# Shaping a minibinder against MraZ

The surface our binder covers on MraZ, a transcriptional regulator from Treponema denticola, is built mostly from helices and loops. It has aromatic and aliphatic patches, with lysines and glutamates among them. Every structure and binding effect here is computed, and nothing has been measured.

Here is the target: MTGEYKNTLDEKGRIMFPAKIRAELPDSNLVITRGVGNCLWIFTADKWKKFSDEIMKKTSLFKAQSLLVMRRLIAPAQEIEVDKNGRISIPQSLRECAGLEKDCIILGLGKCFELWDLKQYEKYLKESEPDFSEAAEALGEIGF

And here is the starting binder, with 76 residues and three helices: GLSIREQARRIIRALAAEAARRGISARESASPNLFRAFLFGFFYPDDDEQEEFDEFMRFAQEEMRRFVEEEEEANQ

Here is the predicted structure of the unmutated complex.
Amino acid sequence: MTGEYKNTLDEKGRIMFPAKIRAELPDSNLVITRGVGNCLWIFTADKWKKFSDEIMKKTSLFKAQSLLVMRRLIAPAQEIEVDKNGRISIPQSLRECAGLEKDCIILGLGKCFELWDLKQYEKYLKESEPDFSEAAEALGEIGF
Amino acid sequence: GLSIREQARRIIRALAAEAARRGISARESASPNLFRAFLFGFFYPDDDEQEEFDEFMRFAQEEMRRFVEEEEEANQ
């Protein structure tokens, strides 16, 4: 599932999870954690298990990076639920880590979702343009 | 059209080249770059083909190891 979905965080730290995405979920159970960058990652329970299991299988490959990955991505992970009104409650610690204020954006990346503070996402896009061009150019040479 | 082996090779070479441009040796960047390759392989394919993901990671490991060996021999 892909797409960009703008929504607002309410005073209780809840945000509407996009209706189009909710219709395709296998159930209401999600896992939220810190993402790479100033964002949060949201997985279905099945995708989270696959992601975390793959990381655990590769600890010898990642060596010292494994501890950073465990502290950064695995340890902060929390189970959350889509409530009957279609909202998810973002744990306070994760709201603080991602700097979520009011206007947010949810990105569907196929296998997971990213949740950003909207202003931080717009800043990230602006600052990332040169790095994306380099990455895209490298991948494009595969096609030459 | 590229094989999984060639995709892994090109991604690892791009990552290693970027690290080198920043003055980071292949050995120092190997584990972070293999984690980046892991993220690419996990999120990029639309279908959940476990065998293709495992194959991609195997080739990425192989290419990273080869790159480290070549760089260290060149510095010998």

We compare each candidate with the baseline, the best design up to that point. Mutations are always in the binder, and the partners they touch belong to the target.

## Phe42→Trp

We begin in the binder's second helix. Phe42 rests against target Lys50 and Phe51, and its backbone hydrogen-bonds to Lys111.

In silico, the Phe42→Trp candidate's affinity improves, making it our baseline. Tryptophan keeps those contacts and also packs against Glu54 and Lys111, while binder Phe40 picks up target Leu139. The larger ring probably covers more of the hydrocarbon stems of these charged side chains.

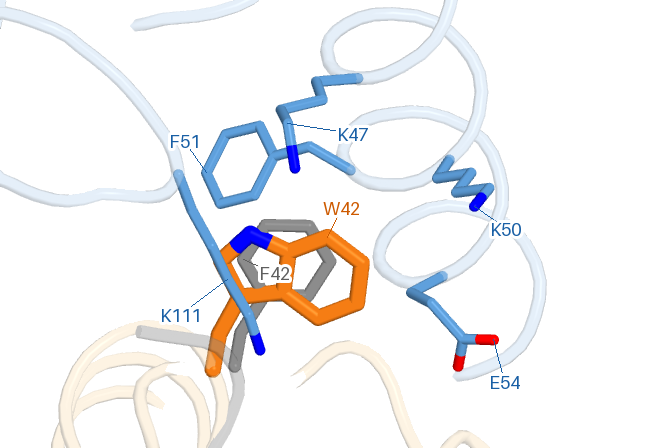
Phe42→Trp beside target Lys50, Phe51, Glu54 and Lys111, with the old side chain gray, the new one orange and target residues blue. Dashes in these pictures mark polar contacts in a single prediction; the text goes by what most predictions agree on, which may be fewer bonds.

## Pro45→Tyr and Asp48→Tyr

Both positions lie in the loop after that helix. Pro45 only grazes target Lys111, and Asp48 forms a salt bridge with Lys47.

Here's what the pair does: it raises predicted affinity, so we carry both forward. The binder shifts, Tyr45 makes a backbone hydrogen bond to Lys111, and binder Asp47 gains a salt bridge to that lysine. Tyr48 finds no lasting partner. Replacing proline frees a backbone amide, which may help, but we can't divide the credit.

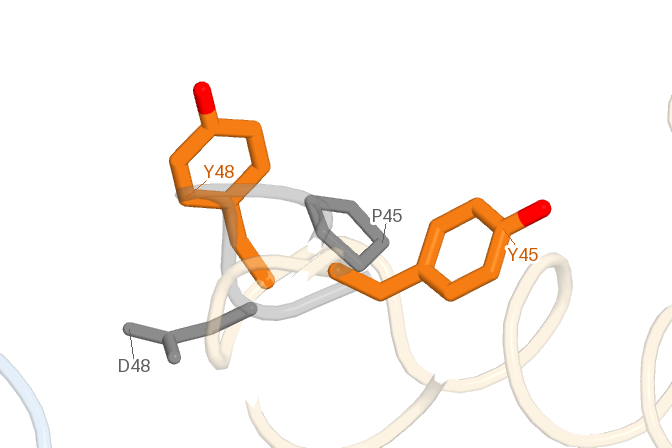
Pro45→Tyr and Asp48→Tyr, with the old binder laid onto the new pose.

## Leu39→Phe and Asp46→Ala

Leu39, in the second helix, sits against target Trp41 and Phe51. Asp46, in the loop, just brushes Lys111.

The predicted affinity points sharply down, and we keep the baseline. The candidate has no reliable placement on the target. Phenylalanine may crowd the space that leucine fills, though losing the aspartate could matter too.

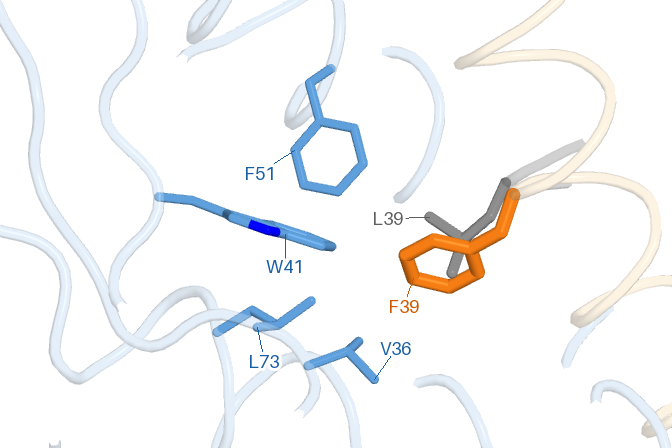
Leu39→Phe with target Val36, Trp41, Phe51 and Leu73.

## Ala17→Arg and Glu18→Trp

Now we move to the first helix, where neither Ala17 nor Glu18 holds a steady contact with the target.

In silico, affinity improves over the baseline, and both mutations stay. Trp18 lies against target Glu137, Gly140 and Glu141, while Arg17 remains unengaged. Binder Arg21 gains a salt bridge to Glu137, Leu15 reaches Leu139, and Phe35 reaches Phe144. Trading an acid for a broad ring plausibly suits this acidic stretch, and arginine's charge may help from a distance.

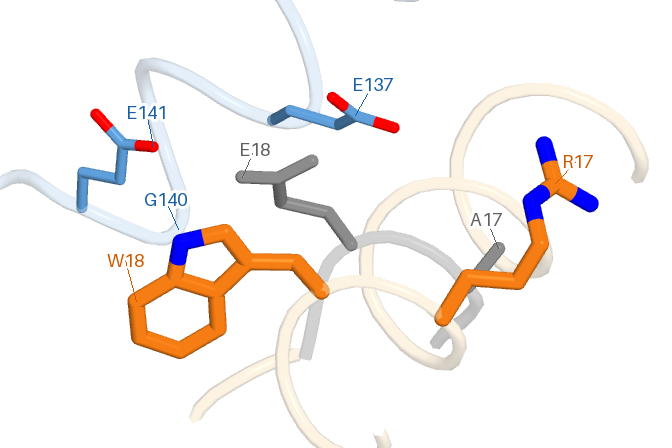
Ala17→Arg and Glu18→Trp with target Glu137, Gly140 and Glu141.

## Leu39→Ile and Trp42→Glu

Leu39 leans on target Phe51. Trp42 covers that same ring along with Lys50, Glu54 and Lys111.

Here's what these mutations do: they lower predicted affinity drastically, so we drop them. No convincing pose emerges. Glutamate would replace a broad ring with a negative charge near target Glu54, and isoleucine branches closer to the backbone than leucine. Either could be responsible.

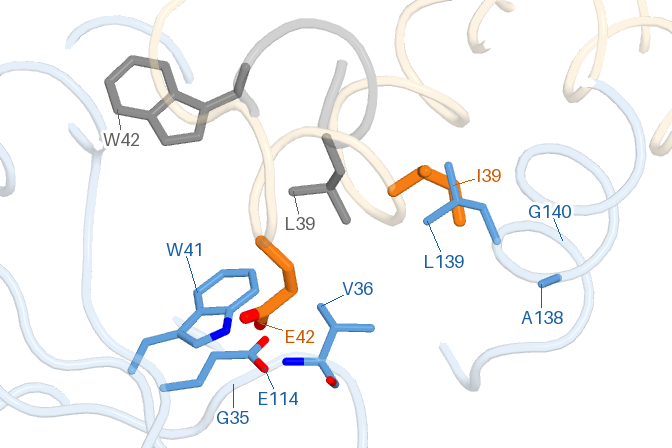
Trp42→Glu and Leu39→Ile laid onto the earlier pose, with target residues including Val36, Trp41 and Leu139.

## Leu15→Ile and Phe38→Ile

Leu15, in the first helix, touches target Ala136 and Leu139. Phe38, in the second, nestles among Phe51, Glu54, Ile55, Lys58 and Phe62.

The prediction flags a steep fall in affinity, and the baseline stands. Ile15 keeps its partners, but Ile38 no longer reaches Phe51 or Glu54, and contacts around target Phe62 rearrange. That suggests isoleucine is too short at 38, although neither mutation is tested alone.

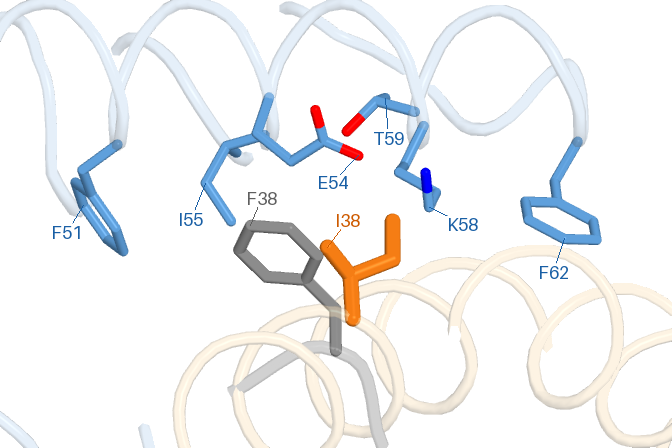
Phe38→Ile with target Phe51, Glu54, Ile55, Lys58 and Phe62.

## Ile11→Leu

Ile11, in the first helix, packs against target Phe132.

In silico, this candidate's affinity declines far below the baseline, so isoleucine stays. Leu11 loses Phe132 and only skims Ile142. Binder Leu15, Arg21 and Arg36 also lose contacts with the target's C-terminal stretch. The two side chains are isomers, so the likely issue is shape: moving a branch may unsettle this whole side.

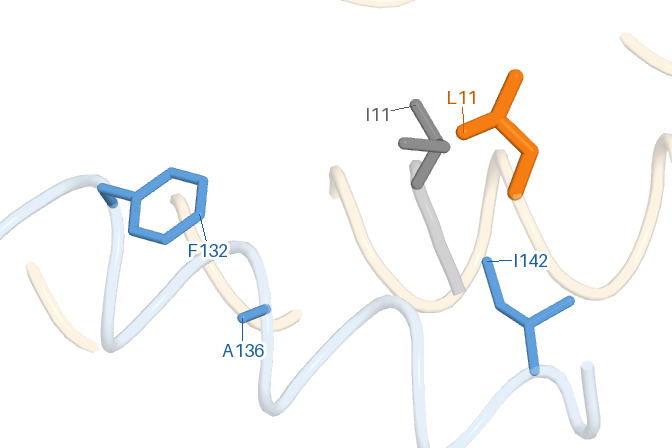
Ile11→Leu with target Phe132, Ala136 and Ile142.

## Asp47→Tyr

Back in the loop, binder Asp47 now forms salt bridges with target Lys47 and Lys50.

Here's what Asp47→Tyr does: it cuts predicted affinity heavily, and we leave it behind. Tyrosine makes only a glancing contact with Lys111, and binder Leu15 and Arg36 lose contacts farther away. A neutral ring presumably cannot replace a carboxylate beside these lysines.

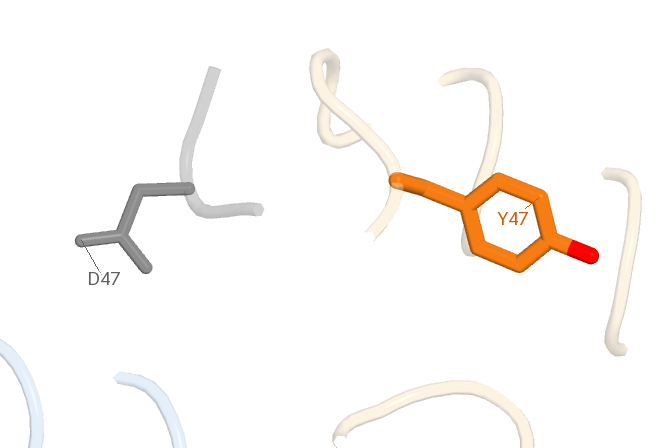
Asp47→Tyr, with the old binder laid onto the new pose.

## Arg36→Leu and Trp42→Met

Arg36, in the second helix, lies against target Leu139 and Gly140 and hydrogen-bonds to their backbone. Trp42 occupies its patch around Phe51.

The affinity prediction comes back far lower, and the baseline holds. The binder's position is too uncertain to read contacts. Leucine cannot make arginine's side-chain hydrogen bonds, and methionine lacks tryptophan's flat face, so both may contribute.

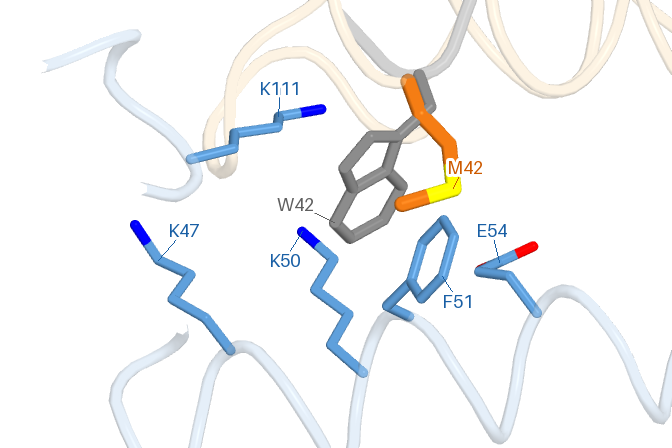
Trp42→Met laid onto the earlier pose, with target Lys47, Lys50, Phe51, Glu54 and Lys111.

## Phe43→Gln

Binder Phe43, at the end of the second helix, fits against target Trp41, Leu109 and Cys112.

In silico, affinity drops a long way, so we retain phenylalanine. The binder shifts, and Gln43 makes only faint contact with Leu109, Lys111 and Cys112. Binder Trp42 also loses its packing on Lys50. A polar amide seems a poor match for this hydrophobic pocket.

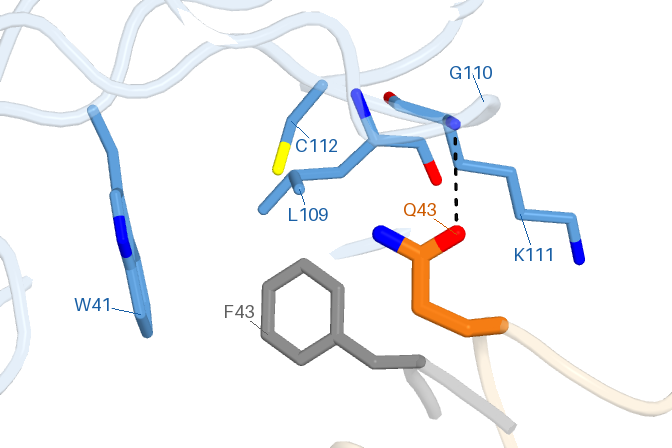
Phe43→Gln with target Trp41, Leu109, Lys111 and Cys112.

## Leu34→Glu and Phe35→Gly

Earlier in that helix, Leu34 lightly touches target Leu61 and Phe62, while Phe35 packs against Phe62, Val69 and Phe144.

Here's what the combination does: it greatly weakens predicted binding, and we discard it. Glu34 gains hydrogen bonds to target Ser60, but Gly35 scarcely reaches anything, and binder Ser31 and Phe38 lose Phe62. The new bonds probably cannot repay the lost packing, and glycine may also loosen the helix.

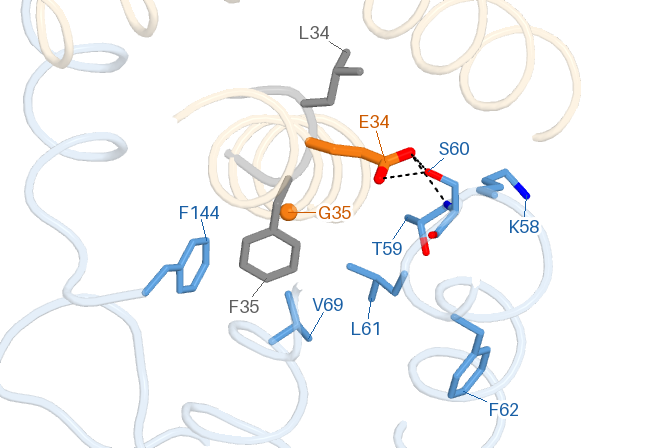
Leu34→Glu and Phe35→Gly with target residues including Ser60, Phe62, Val69 and Phe144.

## Arg10→Thr and Tyr45→Phe

Arg10, in the first helix, has only a slight contact with target Phe132. Tyr45 bonds to Lys111 through its backbone.

The predicted affinity is flagged as lower, so the baseline remains. Phe45 preserves the backbone bond, and Thr10 has no steady partner. These contacts don't explain the decline.

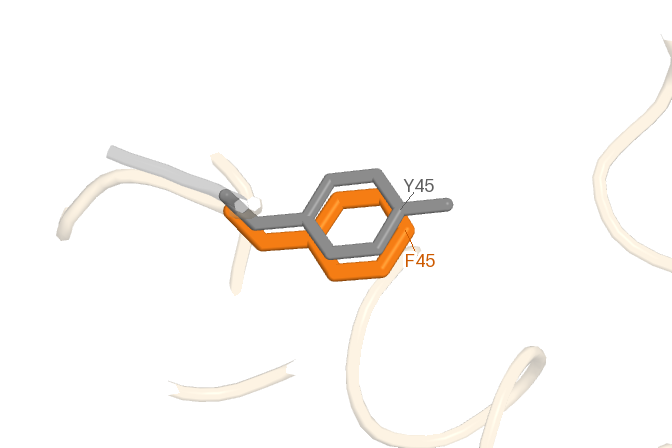
A close-up of Tyr45→Phe.

## Trp42→Ile and Gln50→Asp

Trp42 spans target Lys50, Phe51, Glu54 and Lys111. From the third helix, binder Gln50 hydrogen-bonds to Lys50 and Glu54.

In silico, affinity falls far short of the baseline, and neither mutation is kept. There is no trustworthy pose. Isoleucine offers less surface than tryptophan, and aspartate could repel target Glu54, but we can't separate those effects.

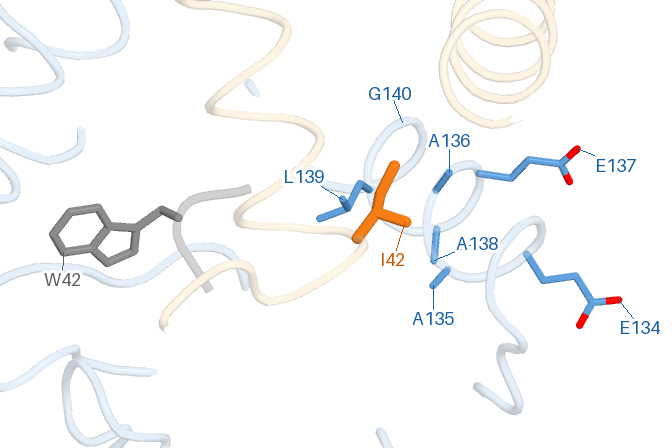
Trp42→Ile laid onto the earlier pose, with target residues Glu134 through Gly140.

## Leu15→Tyr and Phe38→Gln

Leu15 rests on target Ala136 and Leu139, and Phe38 fills the patch between Phe51 and Phe62.

Here's what this pair does: it lowers predicted affinity severely, so we set it aside. The candidate finds no dependable fit. Tyrosine may be too bulky at 15, and glutamine, like isoleucine before it, lacks the ring that position 38 seems to need.

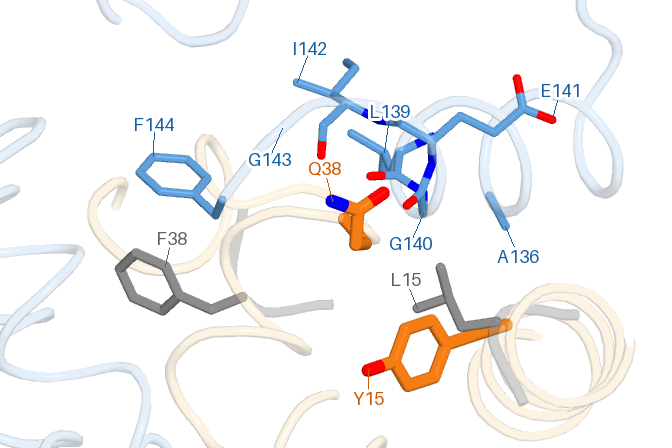
Phe38→Gln and Leu15→Tyr laid onto the earlier pose, with target residues including Ala136, Leu139 and Phe144.

## Phe35→Trp and Asp46→Ser

Phe35 sits among target Phe62, Val69 and Phe144, while Asp46 is at the fringe of Lys111.

The modelled affinity points steeply down, leaving the baseline in place. Trp35 gains Ile55 and Leu73 but loses Phe144, and Ser46 stays marginal. The binder shifts, and Trp42 loses its backbone bond to Lys111. The bigger ring may push the helix out of place, though serine could share the blame.

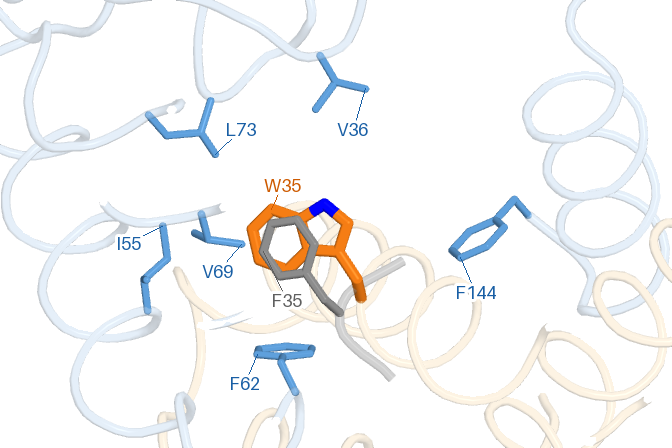
Phe35→Trp with target Ile55, Phe62, Val69, Leu73 and Phe144.

## Phe43→Lys

Binder Phe43 occupies the pocket formed by target Trp41, Leu109 and Cys112.

In silico, the Phe43→Lys candidate's affinity declines dramatically, and we keep the baseline. No credible pose is found. As with glutamine, a polar side chain probably fares poorly here, and this one adds a positive charge near target Lys111.

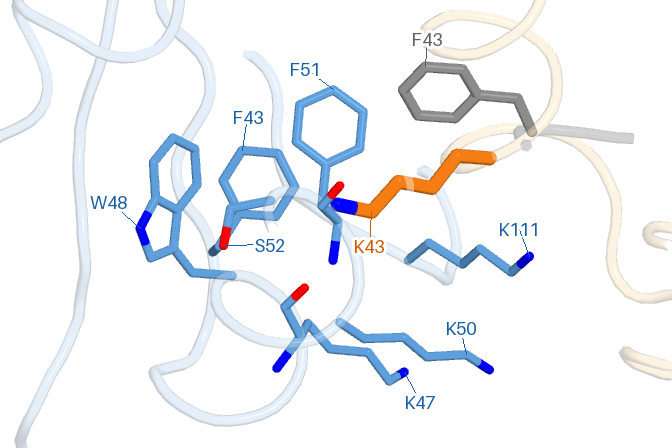
Phe43→Lys laid onto the earlier pose, with target residues including Lys47, Phe51 and Lys111.

## The design we end with

The best design carries Ala17→Arg, Glu18→Trp, Phe42→Trp, Pro45→Tyr and Asp48→Tyr. Its predicted binding is far better than the starting binder's, and its interface is modelled with confidence.

Here is its sequence: GLSIREQARRIIRALARWAARRGISARESASPNLFRAFLFGWFYYDDYEQEEFDEFMRFAQEEMRRFVEEEEEANQ

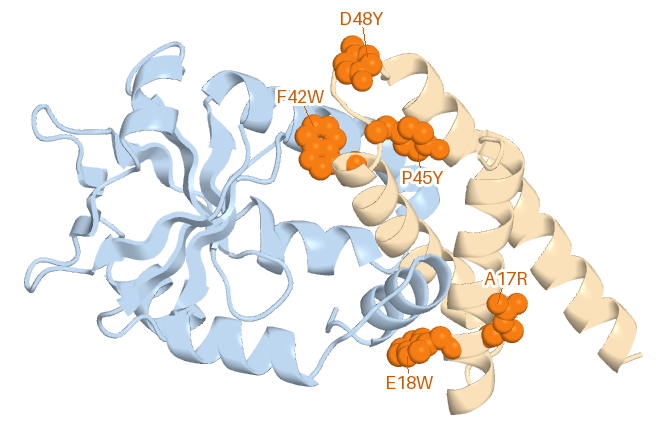
The whole final complex, with the target pale blue, the binder pale orange and the mutated side chains as orange spheres.

So what does MraZ want? The predictions favor an aromatic face on the binder's second helix: Phe35 against target Phe62 and Val69, Phe38 between Phe51 and Phe62, Trp42 over Phe51 and its charged neighbors, and Phe43 against Trp41. Leu39 fills in beside them. Single mutations support the choices at 42 and 43, while the evidence at 35, 38 and 39 comes from pairs.

Along the target's C-terminal stretch, they favor binder Ile11 and Leu15 for close aliphatic packing, Trp18 for broad coverage, Arg21 opposite Glu137, and Arg36 bonding to the backbone. Near the target's lysines, they favor an acid at binder position 47, a backbone hydrogen bond from 45, and a neutral amide at 50 that can also bond to Glu54.

The predictions argue against shrinking those aromatics, putting polar groups at 43, or removing the charge at 47. They also caution against assuming that a bigger or similar side chain will fit, since even isoleucine to leucine at 11 carries a large predicted cost.